Q: The target is polyamine aminopropyltransferase from Methylophilus, possibly just one domain: MFKFNRKIHKAVSDFEMVEVTETDGVRSMHLGSPTIQSSMKVKDPYALVLAYSWGVLSSLLFKPDSRQLTLVGLGGGSIAKYVWKYCPQIQQTVIELNPQVIQVARSHFFVPDDDERLQIIEGDGIAHIQQHPGGSDWLMMDAFGSNGLPPDFCTQSFFDDCAEALTPDGLFTINLWGSDKKFDIYMQRMEQTFEQRVLMMPTGKPGNIIVFGFKPELAMPDLAALRKRAQDAMQSHDINFIDLIDRLQGANPNNGKEFTLGG

The starting binder is a nanobody: QVQLVESGGGLVQPGGSLRLSCAASGFTLYDSFMTWVRQAPGKGPEWIAVIWLEAGYNRTDSTKGRFTISRDNAKNTLYLQMTSLKPEDTALYYCAKQDLGPGYRLYRGPGTQVTVSS

The predicted pose of the binder on its target:
């Protein structure tokens, strides 16, 4: 087992320092704090280690026909790598503001070079979303810094921009902290944007909640259909999707057969 | 081990108020994903509200604005504050703890009956 010394980089700019640690075969990325932003098993680099990432991949149950993912925030690349490896039908555009995150993800976290299915762009995720109406059928917001998700990613106007950046049958996915005191305000804003068609999925430690917003033409499956999709997806993915659907059912209005969002 | 005991139910007139309590033992309430659920006669269970960490949220249209989930971490007690009660709110109300670790497990209490009738 290899243990890396801390890689210290301090730019004159606003970018956070990227550090890499390794303990017991798990390599982790840190952005300006000891908080783990991304983790990877060195012997299985494509395995999803952090529980929130399993929640993110539940998007495949809601939008199984996805072809175009916009991912805002790269981190160590766990989501991007997984989709590249196991969802080859999906083309990805990944927007990352911090060029040191991109460099470290490629050098230390097995993120592949750009190809026909993966494009990593150094840039402002908010600006990118505003410039690409109707640009994707799956939008994933994972833009955490050392102090959590920047508030600019959680304004009413930005959620509205995210909805406009999706196709009419698109899926919005965002990673939030359940410990964020504004979580309920952010939920209310997303409910306004997506006309109450919002589901939340608690994912466990350290307290991430994955929130899904459904564009009007995206059908929301009933619970039996969702469990069938979960069982089928588990044949191709080493993720306990059934467990995640149980969490989803416990977290959202339902009558035991279907979600009862918005009446 | 894990125990949940609801109280505060009873008979109340339409327009009235009640506060339901769920006394929890065997675990720390703040760190646990907690819900209120109700089940009316002849109907399936109806999810009402959830609280976990700082997220405390009622998303059910029929009770939104009337029912509020909260907790007292020092007393390890979960609450459902109910106002403007209607006959259709008549149900067995129970709290539930969802285990978010591997091997999903749901714990619930026996519930407390709320009857809204003149």
């Amino acid at each position: 087992m290899f243990k890396f010394n801390r890689k210290i980089h301090k730019a004159v700019s606003d970018f956070e320092m990227v550090e890499v640690t390794e303990t017991d075969g798990v390599r982790s990325m840190h952005l300006g704090s000891p908080t783990i932003q991304s983790s990877m098993k060195v012997k299985d680099p494509y395995a999803l280690v952090l529980a929130y990432s399993w929640g993110v991949l539940s998007s495949l149950l809601f939008k199984p026909d996805s072809r175009q993912l916009t991912l805002v925030g790269l981190g160590g690349g766990s989501i991007a790598k997984y989709v590249w490896k196991y969802c080859p039908q999906i083309q990805q555009t990944v927007i990352e503001l911090n060029p040191q995150v991109i460099q470290v993800a490629r050098s230390h976290f097995f993120v592949p070079d750009d190809d026909e299915r993966l494009q990593i762009i150094e840039g402002d995720g908010i600006a990118h979303i505003q410039q690409h109406p109707g640009g994707s059928d799956w939008l994933m917001m994972d833009a955490f810094g050392s102090n959590g998700l920047p508030p600019d990613f959680c304004t009413q106007s930005f959620f509205d921009d995210c909805a406009e950046a999706l196709t009419p049958d698109g899926l919005f996915t965002i990673n939030l902290w359940g410990s964020d005191k504004k979580f309920d305000i952010y939920m209310q804003r997303m409910e306004q944007t997506f006309e109450q068609r919002v589901l939340m999925m608690p994912t466990g430690k350290p307290g991430n909640i994955i929130v899904f917003g459904f564009k009007p033409e995206l059908a929301m499956p009933d619970l039996a259909a969702l469990r069938k999709r979960a069982q089928d997806a588990m044949q191709s993915h080493d993720i306990n999707f059934i467990d995640l659907i149980d969490r989803l059912q416990g977290a959202n209005p339902n009558n035991g057969k279907e979600f009862t969002l918005g009446g | 081990q894990v125990q949940l005991v609801e109280s505060g139910g009873g008979l109340v007139q339409p327009g009235g108020s009640l506060r339901l309590s769920c006394a929890a033992s065997g675990f720390t309430l703040y760190d646990s994903f907690m819900t209120w659920v109700r089940q009316a006669p002849g109907k399936g269970p109806e999810w009402i509200a959830v609280i976990w960490l700082e997220a405390g949220y009622n998303r059910t249209d029929s009770t939104k604005g009337r029912f509020t989930i909260s907790r007292d971490n020092a007393k390890n007690t979960l609450y459902l504050q109910m106002t403007s009660l209607k006959p259709e709110d008549t149900a067995l109300y129970y709290c539930a703890k969802q285990d978010l670790g591997p091997g999903y497990r749901l714990y619930r209490g026996p519930g407390t009956q709320v009857t809204v009738s003149s």

How does it sit?

A: All structures and binding effects here come from prediction, not laboratory measurement. Numbering is sequential along each chain, not an antibody scheme; residues numbered above 118 are the target's, and all others mentioned are the binder's.

In CDR2, Y57 and R59 meet the target's E191, while W52 lies against P202 and I209. F33 in CDR1 also touches P202, and CDR3 reaches the helix carrying D243 and R247.

Q: The first trial is W52F/Y104F. W52 touches P202, G204, G207 and I209, and Y104 touches D243 and D246. Would that be an upgrade?

A: No, the prediction is more of a wash, so the starting design remains the baseline, the best so far. F52 loses G204 and F104 loses a backbone hydrogen bond to D243, but the rings probably preserve enough packing.

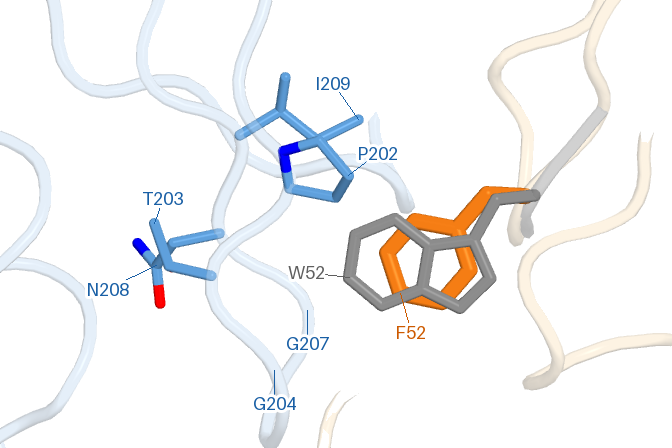
W52F, with the old side chain gray, the new one orange, and target residues including P202, G207 and I209 blue. These views use one predicted model apiece and draw its polar contacts as dashes; the discussion ignores those that don't recur across predictions.

Q: L53 rests against G178 and G207, and Y104 against D246. Is L53V/Y104T predicted to improve on the baseline?

A: No, it is a large step backward. No reliable pose emerges, so contacts cannot explain why.

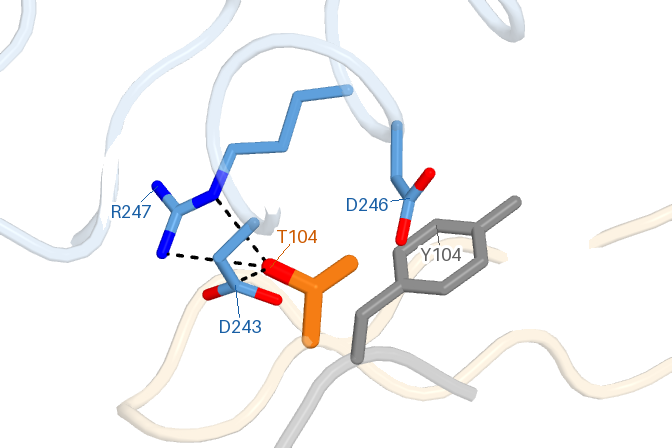
Y104T beside target D243, D246 and R247.

Q: Y57 hydrogen-bonds to E191, and L100 touches P202, G204 and R247. What happens to binding with Y57W/L100Q?

A: It likely goes down. W57 leaves E191 for the strand around M200, and Q100 only hydrogen-bonds to R247. Losing either the tyrosine's bond or the leucine's packing could be responsible.

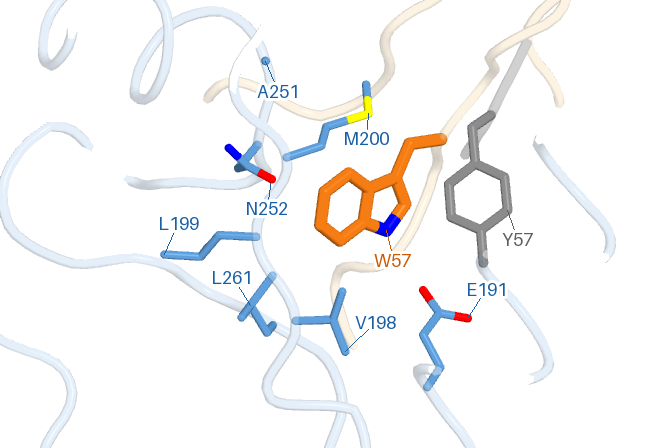
Y57W among target E191, V198, M200 and N252.

Q: E54 contacts G178, S179 and K181, while Q98 only grazes the helix around G250. Would E54K/Q98M bind any differently?

A: Yes, much more strongly in the prediction, and it becomes the baseline. The pose shifts, M98 settles against G250 and A251, and K54 has no lasting contact. Methionine plausibly suits that nonpolar patch better than glutamine, though either swap could drive the gain.

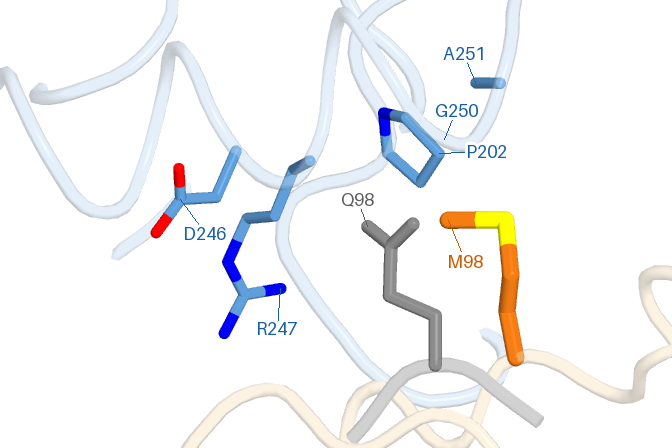
Q98M near target R247, G250 and A251.

Q: Y57 now lies across F183, D184, M187 and M200 and bonds to E191. R59 forms a salt bridge with E191 and a hydrogen bond to V198's backbone. Does Y57L/R59L compromise binding?

A: Yes, severely, by prediction. L57 merely brushes D184, and L59 brushes P253 and T260. Leucine side chains cannot make those polar bonds, which probably explains the loss.

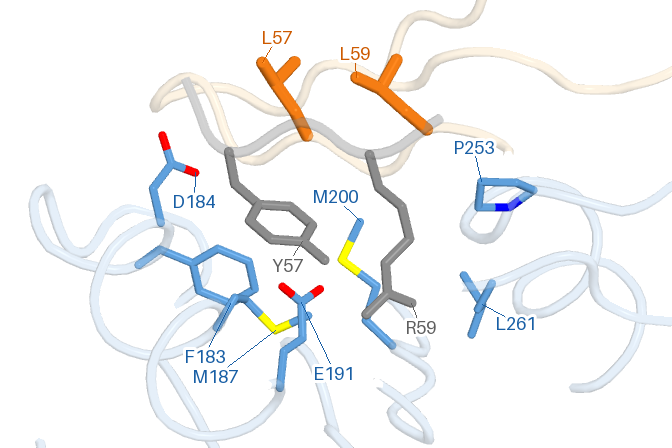
Y57L/R59L with target D184, M187, E191 and P253.

Q: Suppose someone swaps in F33L/R59Q, where F33 touches P202 and I209 and R59 pairs with E191. Is that an upgrade?

A: No, a large predicted downgrade. L33 touches A251 instead, and Q59 has no stable contact. The missing charge, the missing ring or both may matter.

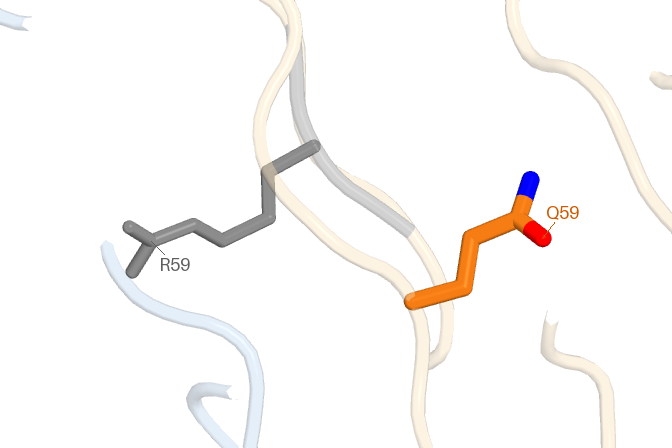
R59Q, with the old binder overlaid on the new pose and no target residue near enough to draw.

Q: W52 nestles among F183, M200, P202, I209 and A251, while G56 has no consistent partner. Is W52L/G56R an improvement?

A: No, predicted binding falls sharply. L52 keeps only F183 and M200, and R56 hardly reaches D184. Leucine may underfill this hydrophobic patch, and arginine gains no salt bridge in return.

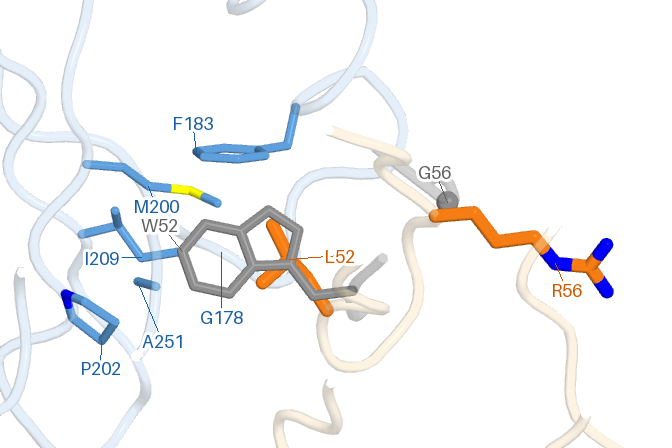
W52L/G56R with target F183, M200, P202 and I209.

Q: Y57 bonds to E191, and Y104 leans on D246 and R247. What happens with Y57W/Y104R?

A: Binding likely drops a long way. W57 retains F183, D184 and M187 but loses E191, while R104 moves to D243. Tryptophan's lack of a hydroxyl may again contribute.

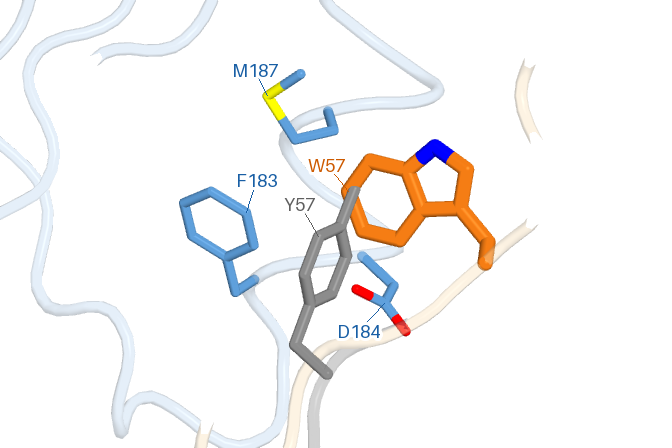
Y57W near target F183, D184 and M187, with the old binder overlaid on the new pose.

Q: L53 touches G178, and R105 has no regular contact. Would L53Y/R105T bind differently?

A: Yes, more weakly, as modelled. Y53 keeps G178 and adds P206, and T105 stays unengaged. Elsewhere A55 loses D184 and S62 loses a backbone bond to T260, so the cost may be indirect.

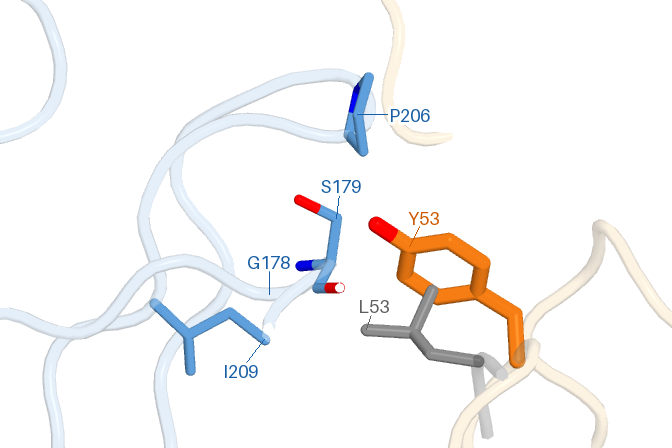
L53Y beside target G178, S179 and P206.

Q: R59 holds E191 and V198, while G103 skims R247. Does R59M/G103A compromise binding?

A: Yes, it is expected to. M59 only skims P253, T260 and G262, and A103 remains peripheral. A long side chain without charge seems a poor substitute for arginine.

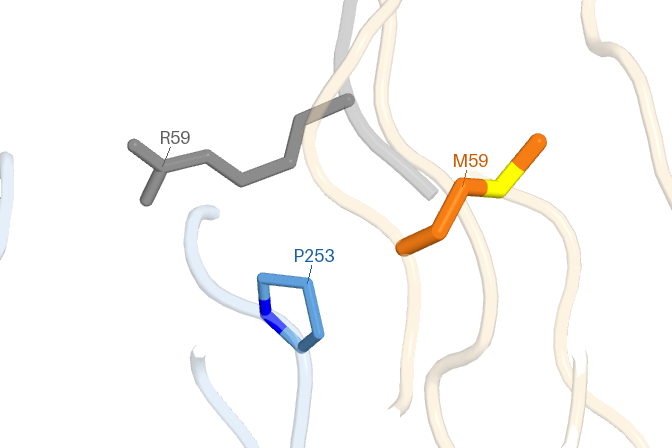
R59M near target P253, with the old binder overlaid on the new pose.

Q: W52 occupies the patch around M200, and L53 touches G178. Would W52F/L53G be an upgrade?

A: Yes, a predicted upgrade, and the new baseline. F52 contacts G178, F183 and I209, while G53 has no firm contact. F33 gains M200 and A251, and R59 bonds to Q196's backbone. Trimming both residues may let their neighbours seat better, though neither swap is tested alone.

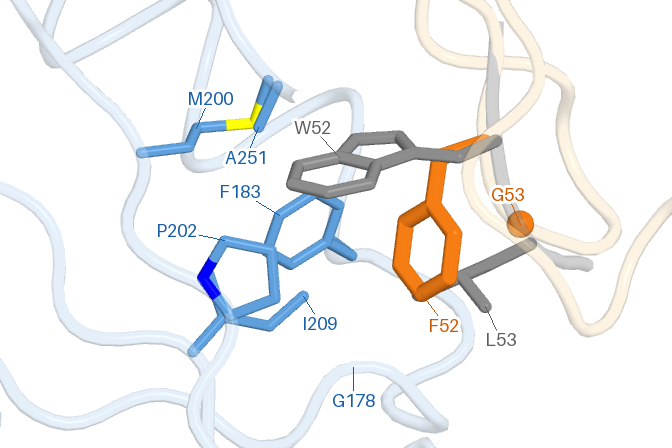
W52F/L53G with target G178, F183, M200 and I209.

Q: R59 now bonds to E191, Q196 and V198, and G103 grazes D243 and R247. Does R59Y/G103A improve on the baseline?

A: No, it is a big step backward in the prediction. Y59 makes none of those bonds, Y57 loses its own bond to E191, and A103 changes little. Arginine may help organize this whole polar cluster.

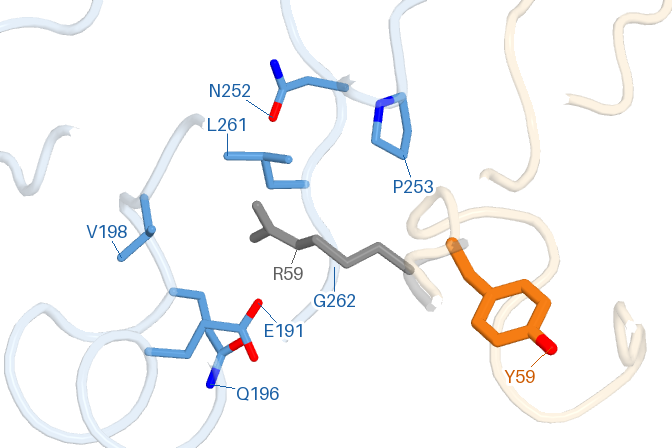
R59Y near target E191, Q196, V198 and P253.

Q: A55 sits against D184, and Y104 contacts D243, D246 and R247. What happens with A55K/Y104H?

A: Binding likely falls steeply. Lysine near an aspartate looks attractive, but without a dependable pose the cause stays unclear.

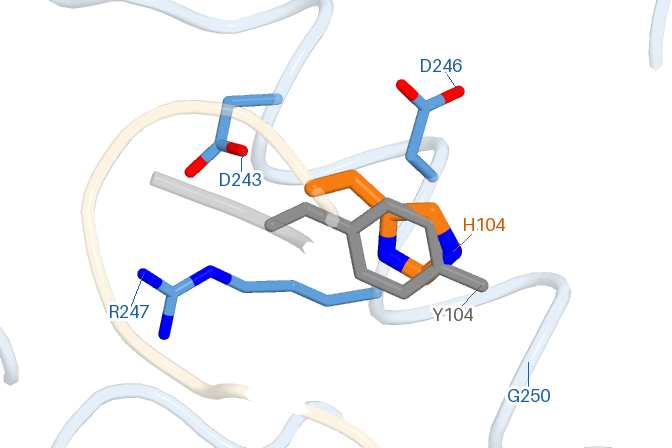
Y104H beside target D243, D246 and R247.

Q: F52 touches G178, F183 and I209, and M98 touches P202, R247, G250 and A251. Would F52W/M98H bind differently?

A: Yes, it is predicted to bind more weakly. W52 trades G178 for M200, H98 keeps only G250, and F33 loses M200 and I209. The larger ring may displace F33, and histidine may fit less well than flexible methionine.

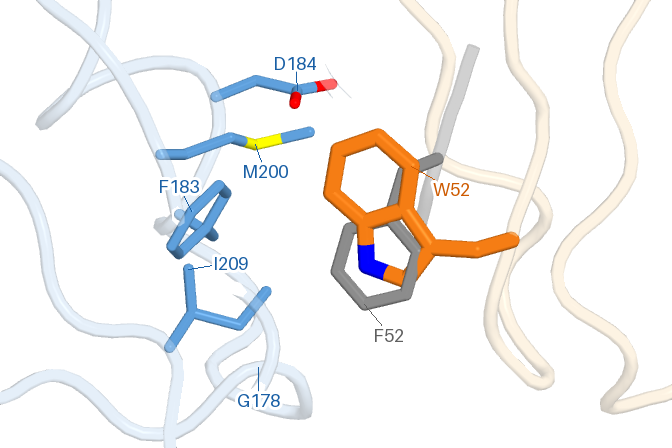
F52W among target G178, F183, M200 and I209.

Q: Y57 and R59 both bond to E191. Does Y57V/R59K compromise binding?

A: Yes, according to the prediction. V57 keeps most of the packing but loses E191. K59 preserves the salt bridge and the V198 bond but loses Q196. Packing and charge alone apparently fall short of the full hydrogen-bond network.

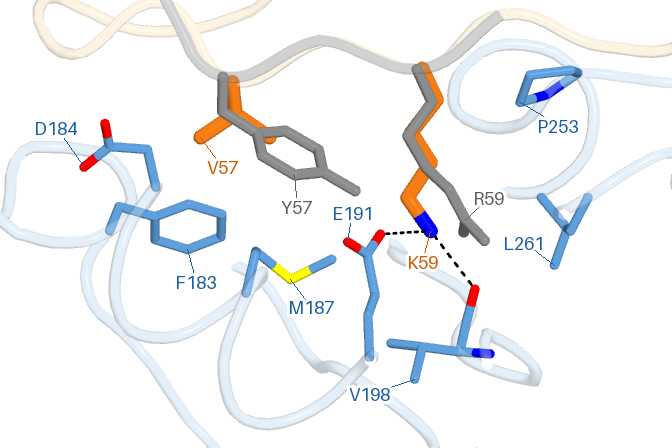
Y57V/R59K with target F183, M187, E191 and V198.

Q: Y57 spans F183, D184, M187, E191 and M200, while G103 brushes D243 and R247. Is Y57Q/G103A an upgrade?

A: No, a computed downgrade. Q57 retains only D184, and A103 stays marginal. Glutamine can hydrogen-bond, but probably lacks the broad surface this helix favors.

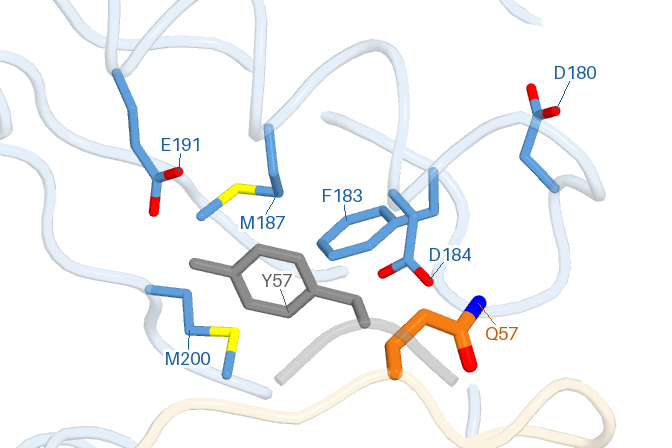
Y57Q near target F183, D184, M187 and E191.

Q: F33 covers M200, P202, I209 and A251, and M98 shares P202 and A251. Is F33D/M98N an improvement?

A: No, a major predicted setback. The pose shifts, with D33 scarcely reaching P202 and N98 just grazing R247 and G250. Short polar side chains seem ill suited to this largely nonpolar surface.

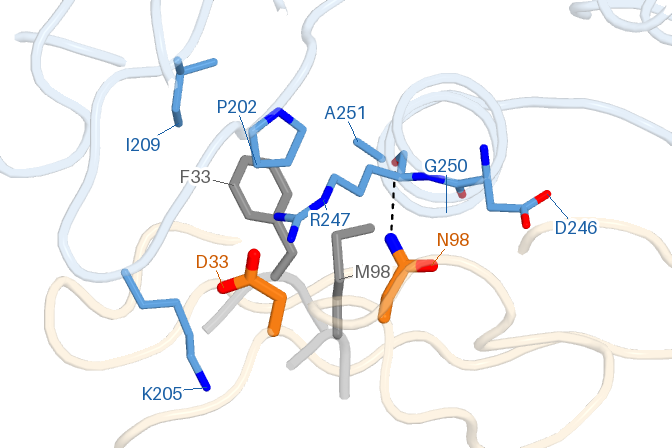
F33D/M98N with target P202, I209, G250 and A251.

Q: Which design comes out best overall?

A: The one carrying W52F/L53G/E54K/Q98M, predicted to bind far better than the start, with a confidently modelled interface: QVQLVESGGGLVQPGGSLRLSCAASGFTLYDSFMTWVRQAPGKGPEWIAVIFGKAGYNRTDSTKGRFTISRDNAKNTLYLQMTSLKPEDTALYYCAKMDLGPGYRLYRGPGTQVTVSS

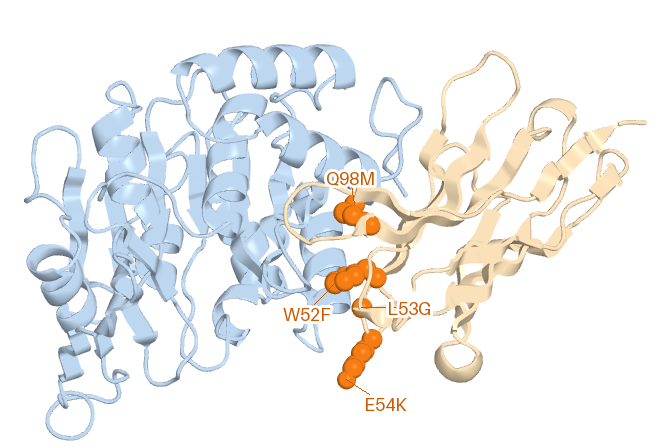
The final complex, with the target pale blue, the binder pale orange and the side chains changed from the start as orange spheres.

Q: What does this target want from a binder?

A: The predictions favor tyrosine at binder position 57 and arginine at 59, converging on the target's E191. The tyrosine supplies both a ring and a hydroxyl, while the arginine supplies charge and bonds to the target's backbone. Every trial replacing either fares worse.

They also favor hydrophobic cover for the target's F183, M200, P202, I209 and A251: phenylalanine at 33, methionine at 98 and an aromatic ring at 52, best as phenylalanine beside glycine at 53. Tyrosine at 104 rests on the target's D246 and R247, and phenylalanine appears tolerated there in the starting design.

They argue against uncharged residues at 59, small or polar replacements at 33 and 98, and extra bulk at 53 or 57. Because the swaps all come in pairs, each single-position preference remains an inference.